Target, the bacterial quinol monooxygenase YgiN: MIIVSGHLRVHPHDRDRFLELSRPAVSAARTTAGSHDFAVSADPVDDDRVNIYERWADRDTLEAFRGDGPSDDIAALIANAEIQEFTTVPSDARG

Starting binder, a 123-residue nanobody: QVKLEESGGGSVQAGGSLRLSCAASGHTSGKYFMGWFRQVPGKEREGVARIRVGKDRTWYADSVRDRFTISQDNAKNTVYLQMNSLKLEDTAIYYCTLTEFKRRSNNYIKFVWGQGTQVTVSS

Folding the sequences together gives this model.
């Protein structure tokens, strides 16, 4: 299982537009087989911050959904990114 | 590793023009954007103009639309920002940026920032 977690920075004037442009991708991700969670959220403290959380069944599903990356309109608004991917290991007492 | 070589900038009177240049060197692959952010000291960096390299897709901040034009020369891996009808509020440090979106199992966003060039507009 893959967890994608972190945040993006956008100019504060662009954040509402960024979120609106992201709605189709969020909706599509949530209806994709192998997507367990997908969230793109305004940060309640920093007005230039958008929080990202994704959970995927496997890397192949994640990569198929991402394709060639975000649309040009979304990509143009991203000023910085601090996103990490974590491969989860099943919790198993035998190790 | 990608490097950005910035040139242009300087001082000009209001209503004047300047042209910024930014050349990329090193290996770039996949989908990427080049352009400029600017920063007034004590404030956040803001996007000015971006171009999808290899395509005719541009984006401009509302404050510079119709006054600034971003263009590319792909043979030189260089982008240009033509800044016309400059205003006092355009005074800032202008940073060239490159943003790359890599495909496949290393699907990550890569940011490269230039050292910045001062643009000063005086009355």
């Amino acid at each position: 299982m893959i967890i994608v977690s972190g945040h993006l920075r956008v100019h504060p004037h662009d954040r509402d537009r960024f979120l609106e442009l992201s709605r189709p991708a969020v909706s599509a991700a949530r209806t994709t087989a192998g997507s367990h969670d997908f969230a793109v959220s305004a940060d309640p403290v920093d007005d230039d911050r958008v929080n990202i959380y994704e959970r995927w069944a496997d890397r192949d599903t994640l990569e198929a959904f991402r394709g060639d990356g975000p649309s040009d309109d979304i990509a143009a608004l991203i000023a910085n990114a601090e996103i990490q991917e974590f491969t989860t290991v099943p919790s198993d007492a035998r190790g | 590793q990608v490097k950005l070589e910035e040139s242009g900038g300087g001082s000009v009177q209001a209503g004047g023009s300047l042209r910024l240049s930014c050349a990329a060197s090193g290996h770039t692959s996949g989908k990427y954007f080049m352009g400029w952010f600017r920063q007034v000291p004590g404030k956040e960096r803001e996007g000015v103009a971006r171009i999808r390299v290899g395509k005719d897709r541009t984006w401009y901040a509302d404050s510079v639309r119709d006054r600034f034009t971003i263009s590319q020369d792909n043979a030189k891996n260089t982008v240009y920002l033509q800044m016309n009808s400059l205003k006092l509020e355009d005074t800032a440090i202008y940073y060239c940026t490159l943003t790359e979106f890599k495909r496949r199992s290393n699907n990550y966003i890569k940011f490269v920032w230039g050292q910045g060039t001062q643009v000063t507009v005086s009355s």

The site centres on the target's stretch from Asp68 to Ala81, where a loop containing Pro70 leads into acidic Asp72 and Asp73 and then a largely nonpolar run. The nanobody meets it with all three binding loops (CDR1, CDR2 and CDR3) and part of its framework. Numbering is sequential along each chain and follows no antibody scheme.

All structures and binding outcomes here are computed predictions, and experiments might show otherwise. Each mutant is compared with its parent, the best design so far.

## Mutant 1: N106D

Is N106D predicted to compromise recognition of the target?

Result: No, predicted recognition is about the same. Asn106 in CDR3 has no steady target contact, and aspartate only grazes the target's Ile83 and Glu85. Binder Tyr108 gains contact with target Pro70, without evident benefit. The position seems peripheral enough to tolerate a charge, and the parent is kept.

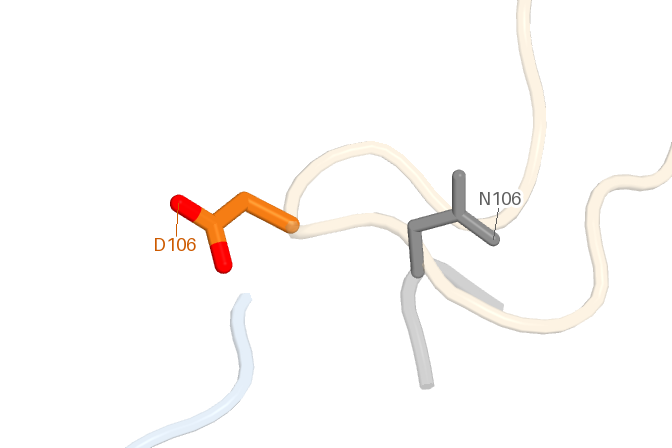
N106D, with the old binder laid onto the new pose, the old side chain gray and the new one orange; target residues, blue in close-ups, are too distant to appear. Here and below, any dashes link polar atoms that lie close in one sampled model; the text counts only contacts that most of the models share.

## Mutant 2: I109L

How would I109L change the binder's engagement with the target?

Result: It weakens predicted engagement. Both side chains at this CDR3 position rest against target Ala81. Elsewhere, binder Arg50 gains a hydrogen bond to the backbone of target Ala75, while binder Arg57 loses its salt bridge to target Asp73. Leucine's different branching may alter how the binder sits, and Ile109 stays.

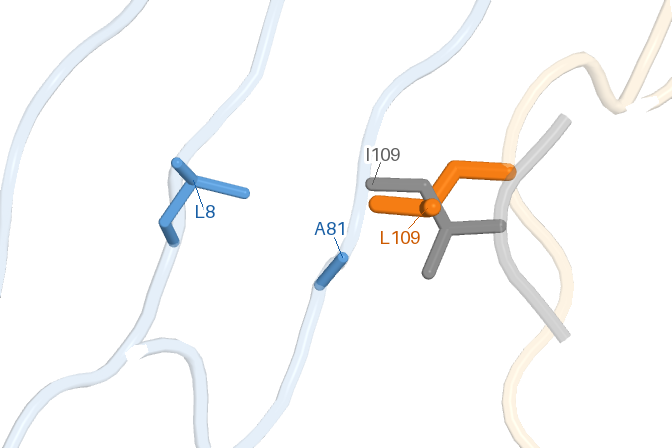
I109L beside target Leu8 and Ala81.

## Mutant 3: F33W

Relative to the parent, is F33W expected to bind more tightly or more loosely?

Result: More loosely, by prediction. Phenylalanine and tryptophan at this CDR1 position both lie against target Asp72 and Ala75. The larger ring finds no new partner, but the contacts do not explain the decline. Phe33 stays.

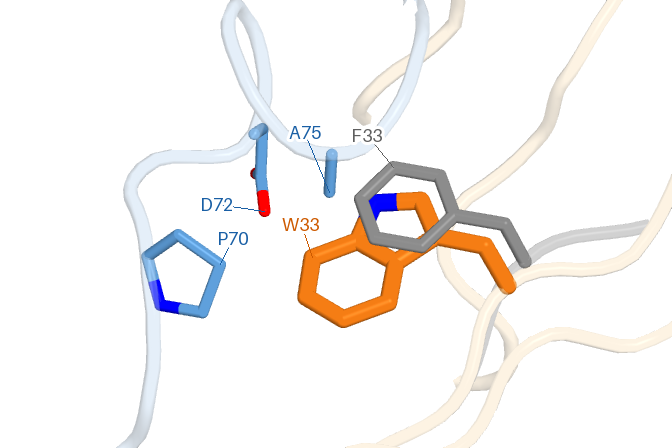
F33W beside target Pro70, Asp72 and Ala75.

## Mutant 4: R50E

Which tag fits the predicted binding of R50E: better, worse or tie?

Result: Worse, by a wide margin. Arg50 in CDR2 leans on target Ala76 and hydrogen-bonds to the backbone of Ala76 and Ile78. With glutamate, the binder cannot be placed reliably on the target. Glutamate cannot donate such bonds and brings negative charge toward an acidic site, either of which could be responsible. Arg50 stays.

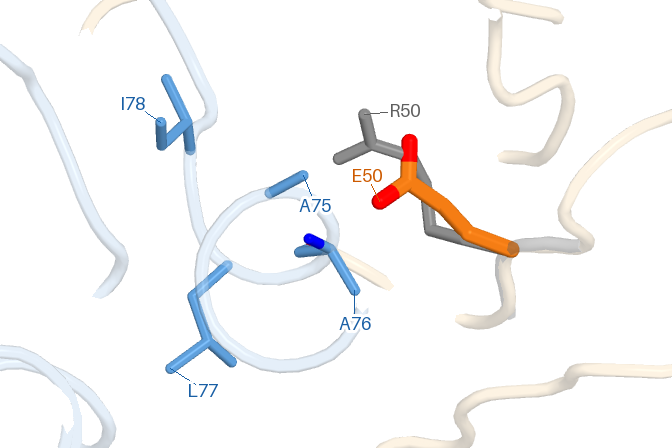
R50E laid onto the parent's pose, with target Ala75, Ala76, Leu77 and Ile78.

## Mutant 5: T99L

Does T99L make the nanobody a weaker binder in the model?

Result: No, it is predicted to be a far stronger one. Thr99 in CDR3 makes no lasting contact, whereas leucine reaches target Ala75 and Ile78. A longer, nonpolar side chain plausibly fills a gap over this hydrophobic patch. Binder Arg50 also gains a hydrogen bond to the backbone of target Ala75, and binder Glu46 loses contact with target His11. T99L is carried forward.

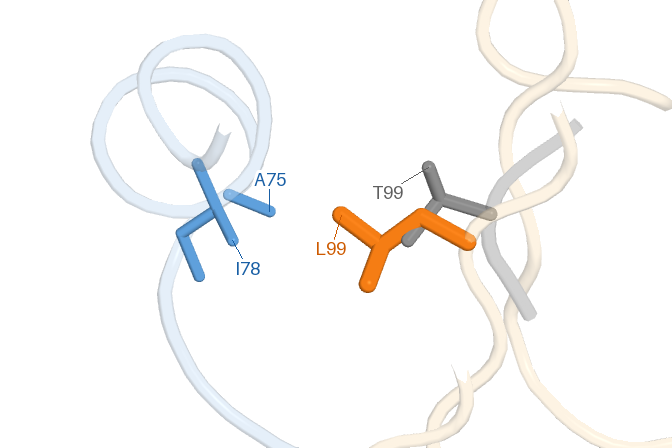
T99L beside target Ala75 and Ile78.

## Mutant 6: L99R

Is L99R predicted to compromise recognition of the target?

Result: Yes, predicted recognition is severely compromised. The parent's Leu99 sits against target Ala75 and Ile78, but the arginine mutant yields no trustworthy bound arrangement. Length alone is evidently not enough, probably because burying a charge against nonpolar residues is costly. Leu99 stays.

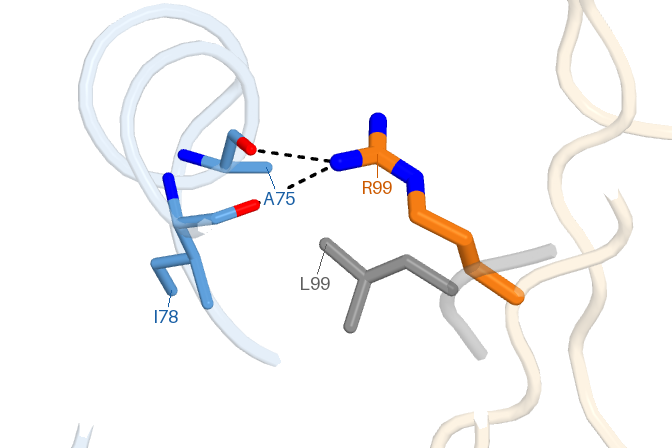
L99R beside target Ala75 and Ile78.

## Mutant 7: K31Y

How would K31Y change the binder's engagement with the target?

Result: It strengthens predicted engagement. Lys31 in CDR1 forms a salt bridge with target Asp72 and a hydrogen bond to the backbone of Pro70. Tyrosine gives up the salt bridge but lies against target Gly69 and Pro70. It also hydrogen-bonds to the backbone of Pro70, Ser71 and Asp72, and to the Asp72 side chain. A ring tipped with a hydroxyl seems well suited to this loop, which offers both surface to cover and exposed polar groups.

Elsewhere, binder Trp113 gains a hydrogen bond to target Asn80, binder Trp59 loses one to target Asp73, and binder Leu99 loses contact with target Ala75. K31Y joins T99L in the parent.

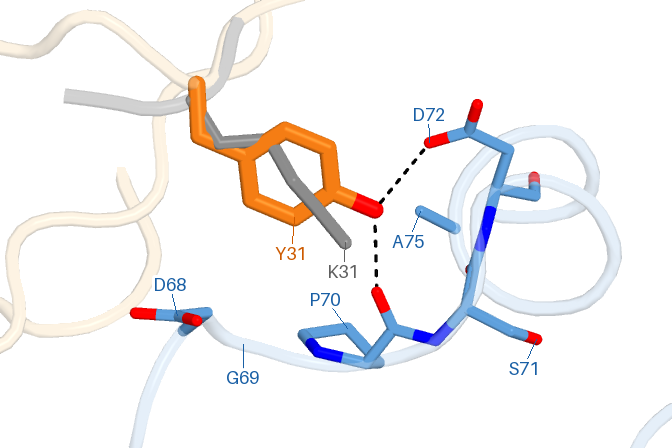
K31Y beside target Asp68 through Asp72, and Ala75.

## Mutant 8: Y31F

Relative to the parent, is Y31F expected to be a tighter or a looser binder?

Result: Far looser, in the model. Without the hydroxyl, the residue loses its hydrogen bonds and its hold on target Gly69 and Pro70, touching Asp68 instead. Binder Arg52 also parts from target Asp72, and binder Arg50 loses its bond to target Ala76. New contacts by binder Glu44 and Leu99 do not compensate. The hydroxyl appears to anchor the ring and perhaps its CDR2 neighbours, and Tyr31 stays.

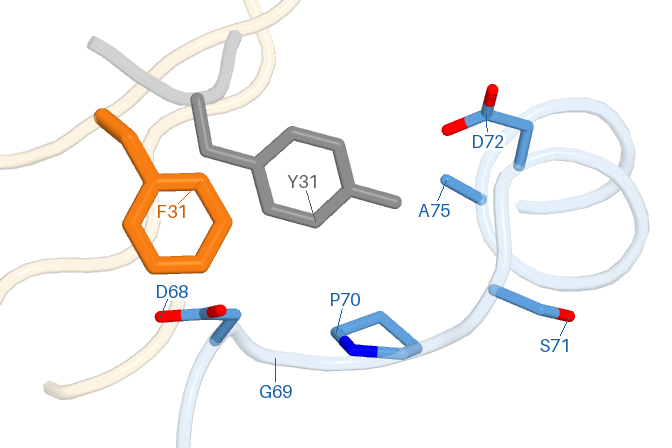
Y31F beside target Asp68 through Asp72, and Ala75.

## Mutant 9: S29D

Is the predicted binding of S29D better, worse or a tie?

Result: Much worse. Neither serine nor aspartate at this CDR1 position contacts the target steadily. Binder Asn106 gains a backbone hydrogen bond with target Glu85, and binder Trp113 loses its bond to target Asn80. These changes hardly explain so large a drop, though the new charge might disturb CDR1 or be repelled by the acidic site. Ser29 stays.

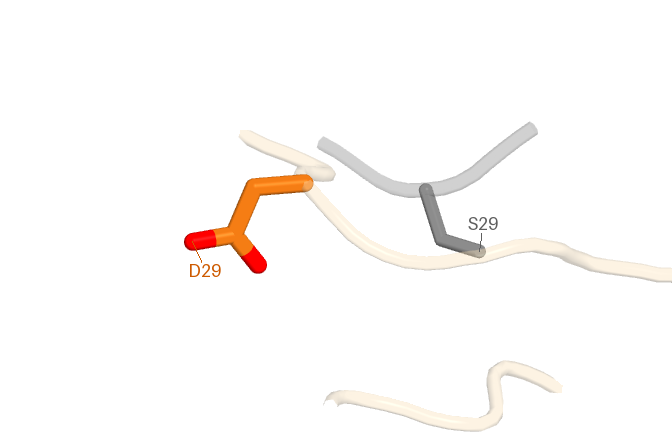
S29D, with no target residue close enough to be drawn.

## Mutant 10: R57T

Is R57T expected to make the nanobody a weaker binder?

Result: Yes, predicted binding is far weaker. In the parent, Arg57 of CDR2 forms salt bridges with target Asp72 and Asp73. Threonine touches and hydrogen-bonds to Asp72 but offers no charge, which is probably what this acidic pair needs. Binder Tyr31 and Trp59 also lose contacts with Asp72, among other changes. Arg57 stays.

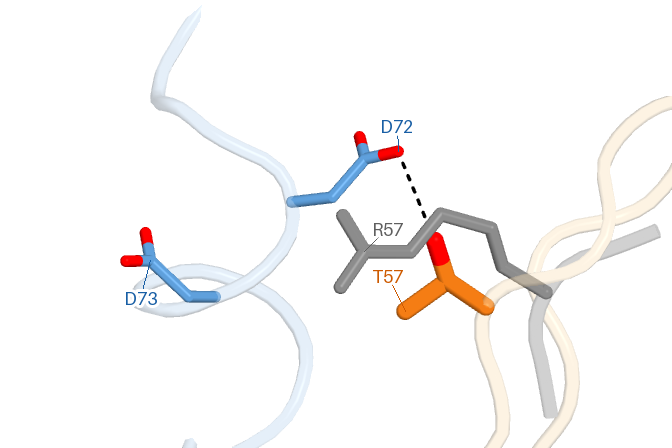
R57T beside target Asp72 and Asp73.

## Mutant 11: E100P

Does E100P compromise modelled recognition of the target?

Result: Yes, modelled recognition suffers greatly. Neither residue at this CDR3 position has a steady target partner, yet the whole binder shifts. Its Tyr31 loses hold of target Gly69 and Pro70, while its Phe33 meets Pro70 and its Glu44 meets target His11. Proline restricts the backbone and lacks an amide hydrogen, so it may reshape the base of CDR3. Glu100 stays.

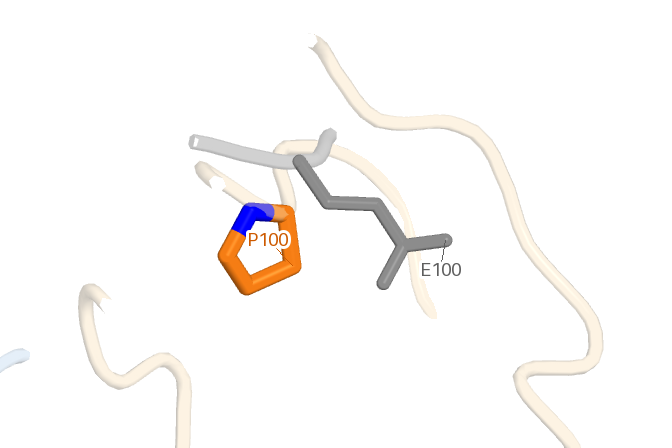
E100P, with no target residue near enough to appear.

## Mutant 12: Y31N

How would Y31N change the binder's engagement with the target?

Result: It greatly weakens predicted engagement. Tyrosine's network along target Gly69 through Asp72 gives way to a hydrogen bond with the backbone of Asp68. Binder Arg50, Arg52 and Arg57 all lose contacts, while Glu44, Leu99 and Asn106 gain some. Taken with Y31F, this suggests that the position needs ring and polar tip together. Tyr31 stays.

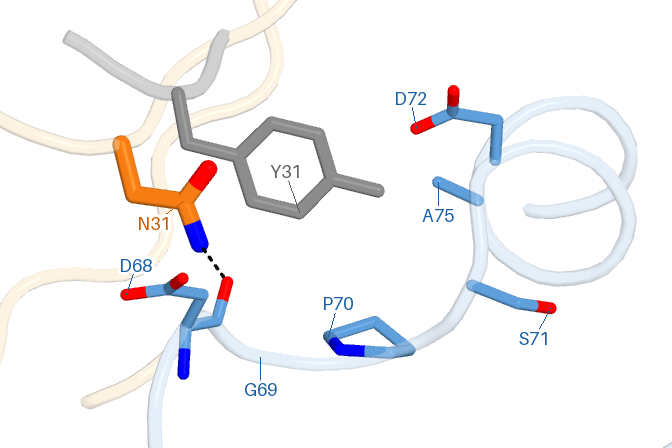
Y31N beside target Asp68 through Asp72, and Ala75.

## Mutant 13: R103L

Compared with the parent, is R103L modelled as a tighter or a looser binder?

Result: Much looser, by prediction. Arg103 in CDR3 hydrogen-bonds to the backbone of target Glu63 and rests on Gly67, whereas leucine only brushes Glu63, Arg66 and Gly67. Binder Tyr31 and Trp113 also lose hydrogen bonding. Leucine likely lacks both the reach and the donor groups for this polar surface. Arg103 stays.

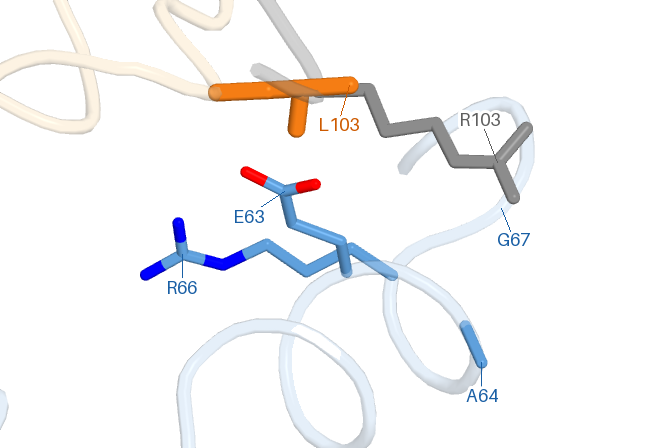
R103L beside target Glu63, Ala64, Arg66 and Gly67.

## Mutant 14: R104K

Which tag fits the predicted binding of R104K: better, worse or tie?

Result: Tie, or close to it. Both residues at this CDR3 position lie against target Glu63, and binder Arg103 adds contacts with target Glu63 and Arg66. One long, positive side chain seems to serve about as well as the other. The parent is kept.

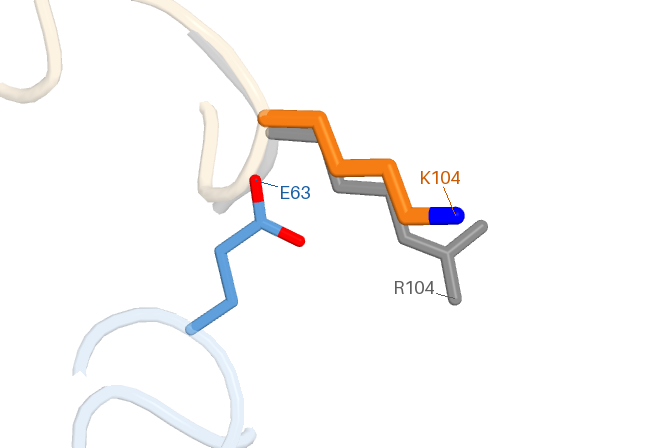
R104K beside target Glu63.

## Mutant 15: K55Q

Does K55Q make the nanobody a weaker binder in the model?

Result: Yes, predicted binding is weaker. Lysine and glutamine at this CDR2 position both merely skim target Asp72, and binder Trp113 loses its hydrogen bond to target Asn80. The local contacts explain little, but lysine may attract the acidic patch from a distance. Lys55 stays.

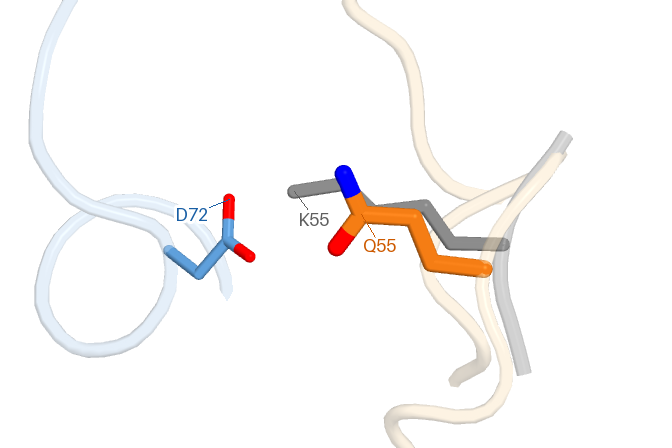
K55Q beside target Asp72.

## Mutant 16: F101I

Is F101I predicted to compromise recognition of the target?

Result: Yes, predicted recognition falls sharply. Phe101 in CDR3 spans target Pro70 and Ala75, while isoleucine keeps only Pro70. Binder Tyr31 loses contact with target Gly69 and its bond to the Asp72 side chain, and binder Arg52 no longer rests against Asp72. The broad ring probably fills space and supports neighbouring contacts in a way isoleucine cannot. Phe101 stays.

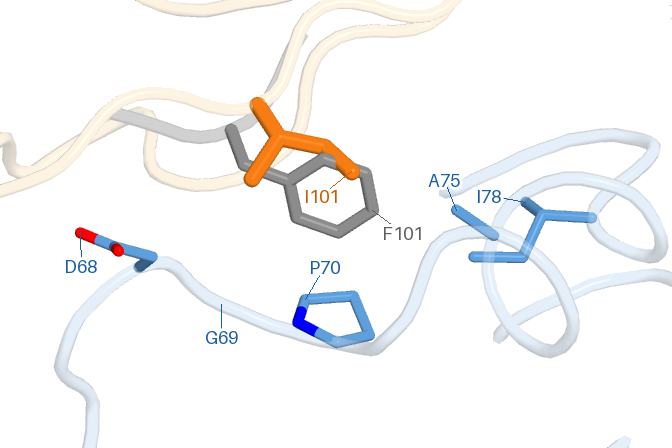
F101I beside target Asp68, Gly69, Pro70, Ala75 and Ile78.

## What the predictions favor

The best design carries T99L and K31Y. It is predicted to bind far better than the starting nanobody, with a confidently modelled interface.

Final sequence: QVKLEESGGGSVQAGGSLRLSCAASGHTSGYYFMGWFRQVPGKEREGVARIRVGKDRTWYADSVRDRFTISQDNAKNTVYLQMNSLKLEDTAIYYCTLLEFKRRSNNYIKFVWGQGTQVTVSS

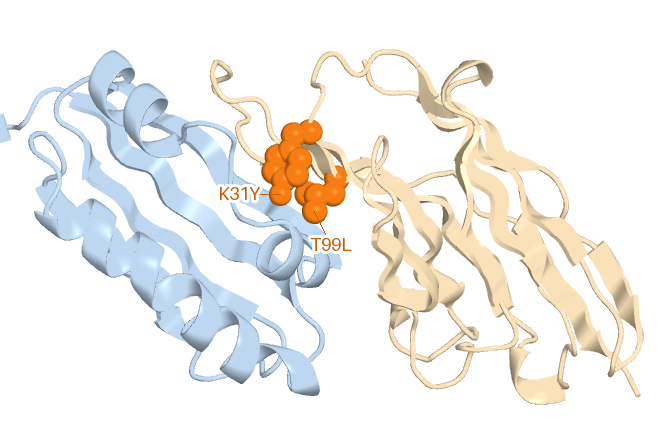
The final complex, with the target pale blue, the binder pale orange and the K31Y and T99L side chains as orange spheres.

The predictions favor a nonpolar centre on the binder: leucine at 99 against target Ile78, and phenylalanines at 33 and 101 around target Ala75. Binder Phe37, Ile109 and Phe111 extend this cover through target Ala81, though Phe37 and Phe111 are untested. At 31, tyrosine is the best residue tried, combining a ring for target Gly69 and Pro70 with a hydroxyl for the adjoining backbone and Asp72.

Around that centre, they favor long, positive side chains. Binder Arg57 and the untested Arg52 pair with the target's aspartates, binder Arg50 and Arg103 bond to its backbone, and binder Lys55 lies near the acidic patch. Position 104 accepts arginine or lysine.

They argue against charge at 99, acidic residues at 29 or 50 (although 106 tolerates one), neutral replacements at 55, 57 or 103, and proline at 100. Even conservative changes such as F33W, I109L and Y31F reduce predicted binding, so shape and hydrogen-bonding groups need to match the site as well as general chemistry does.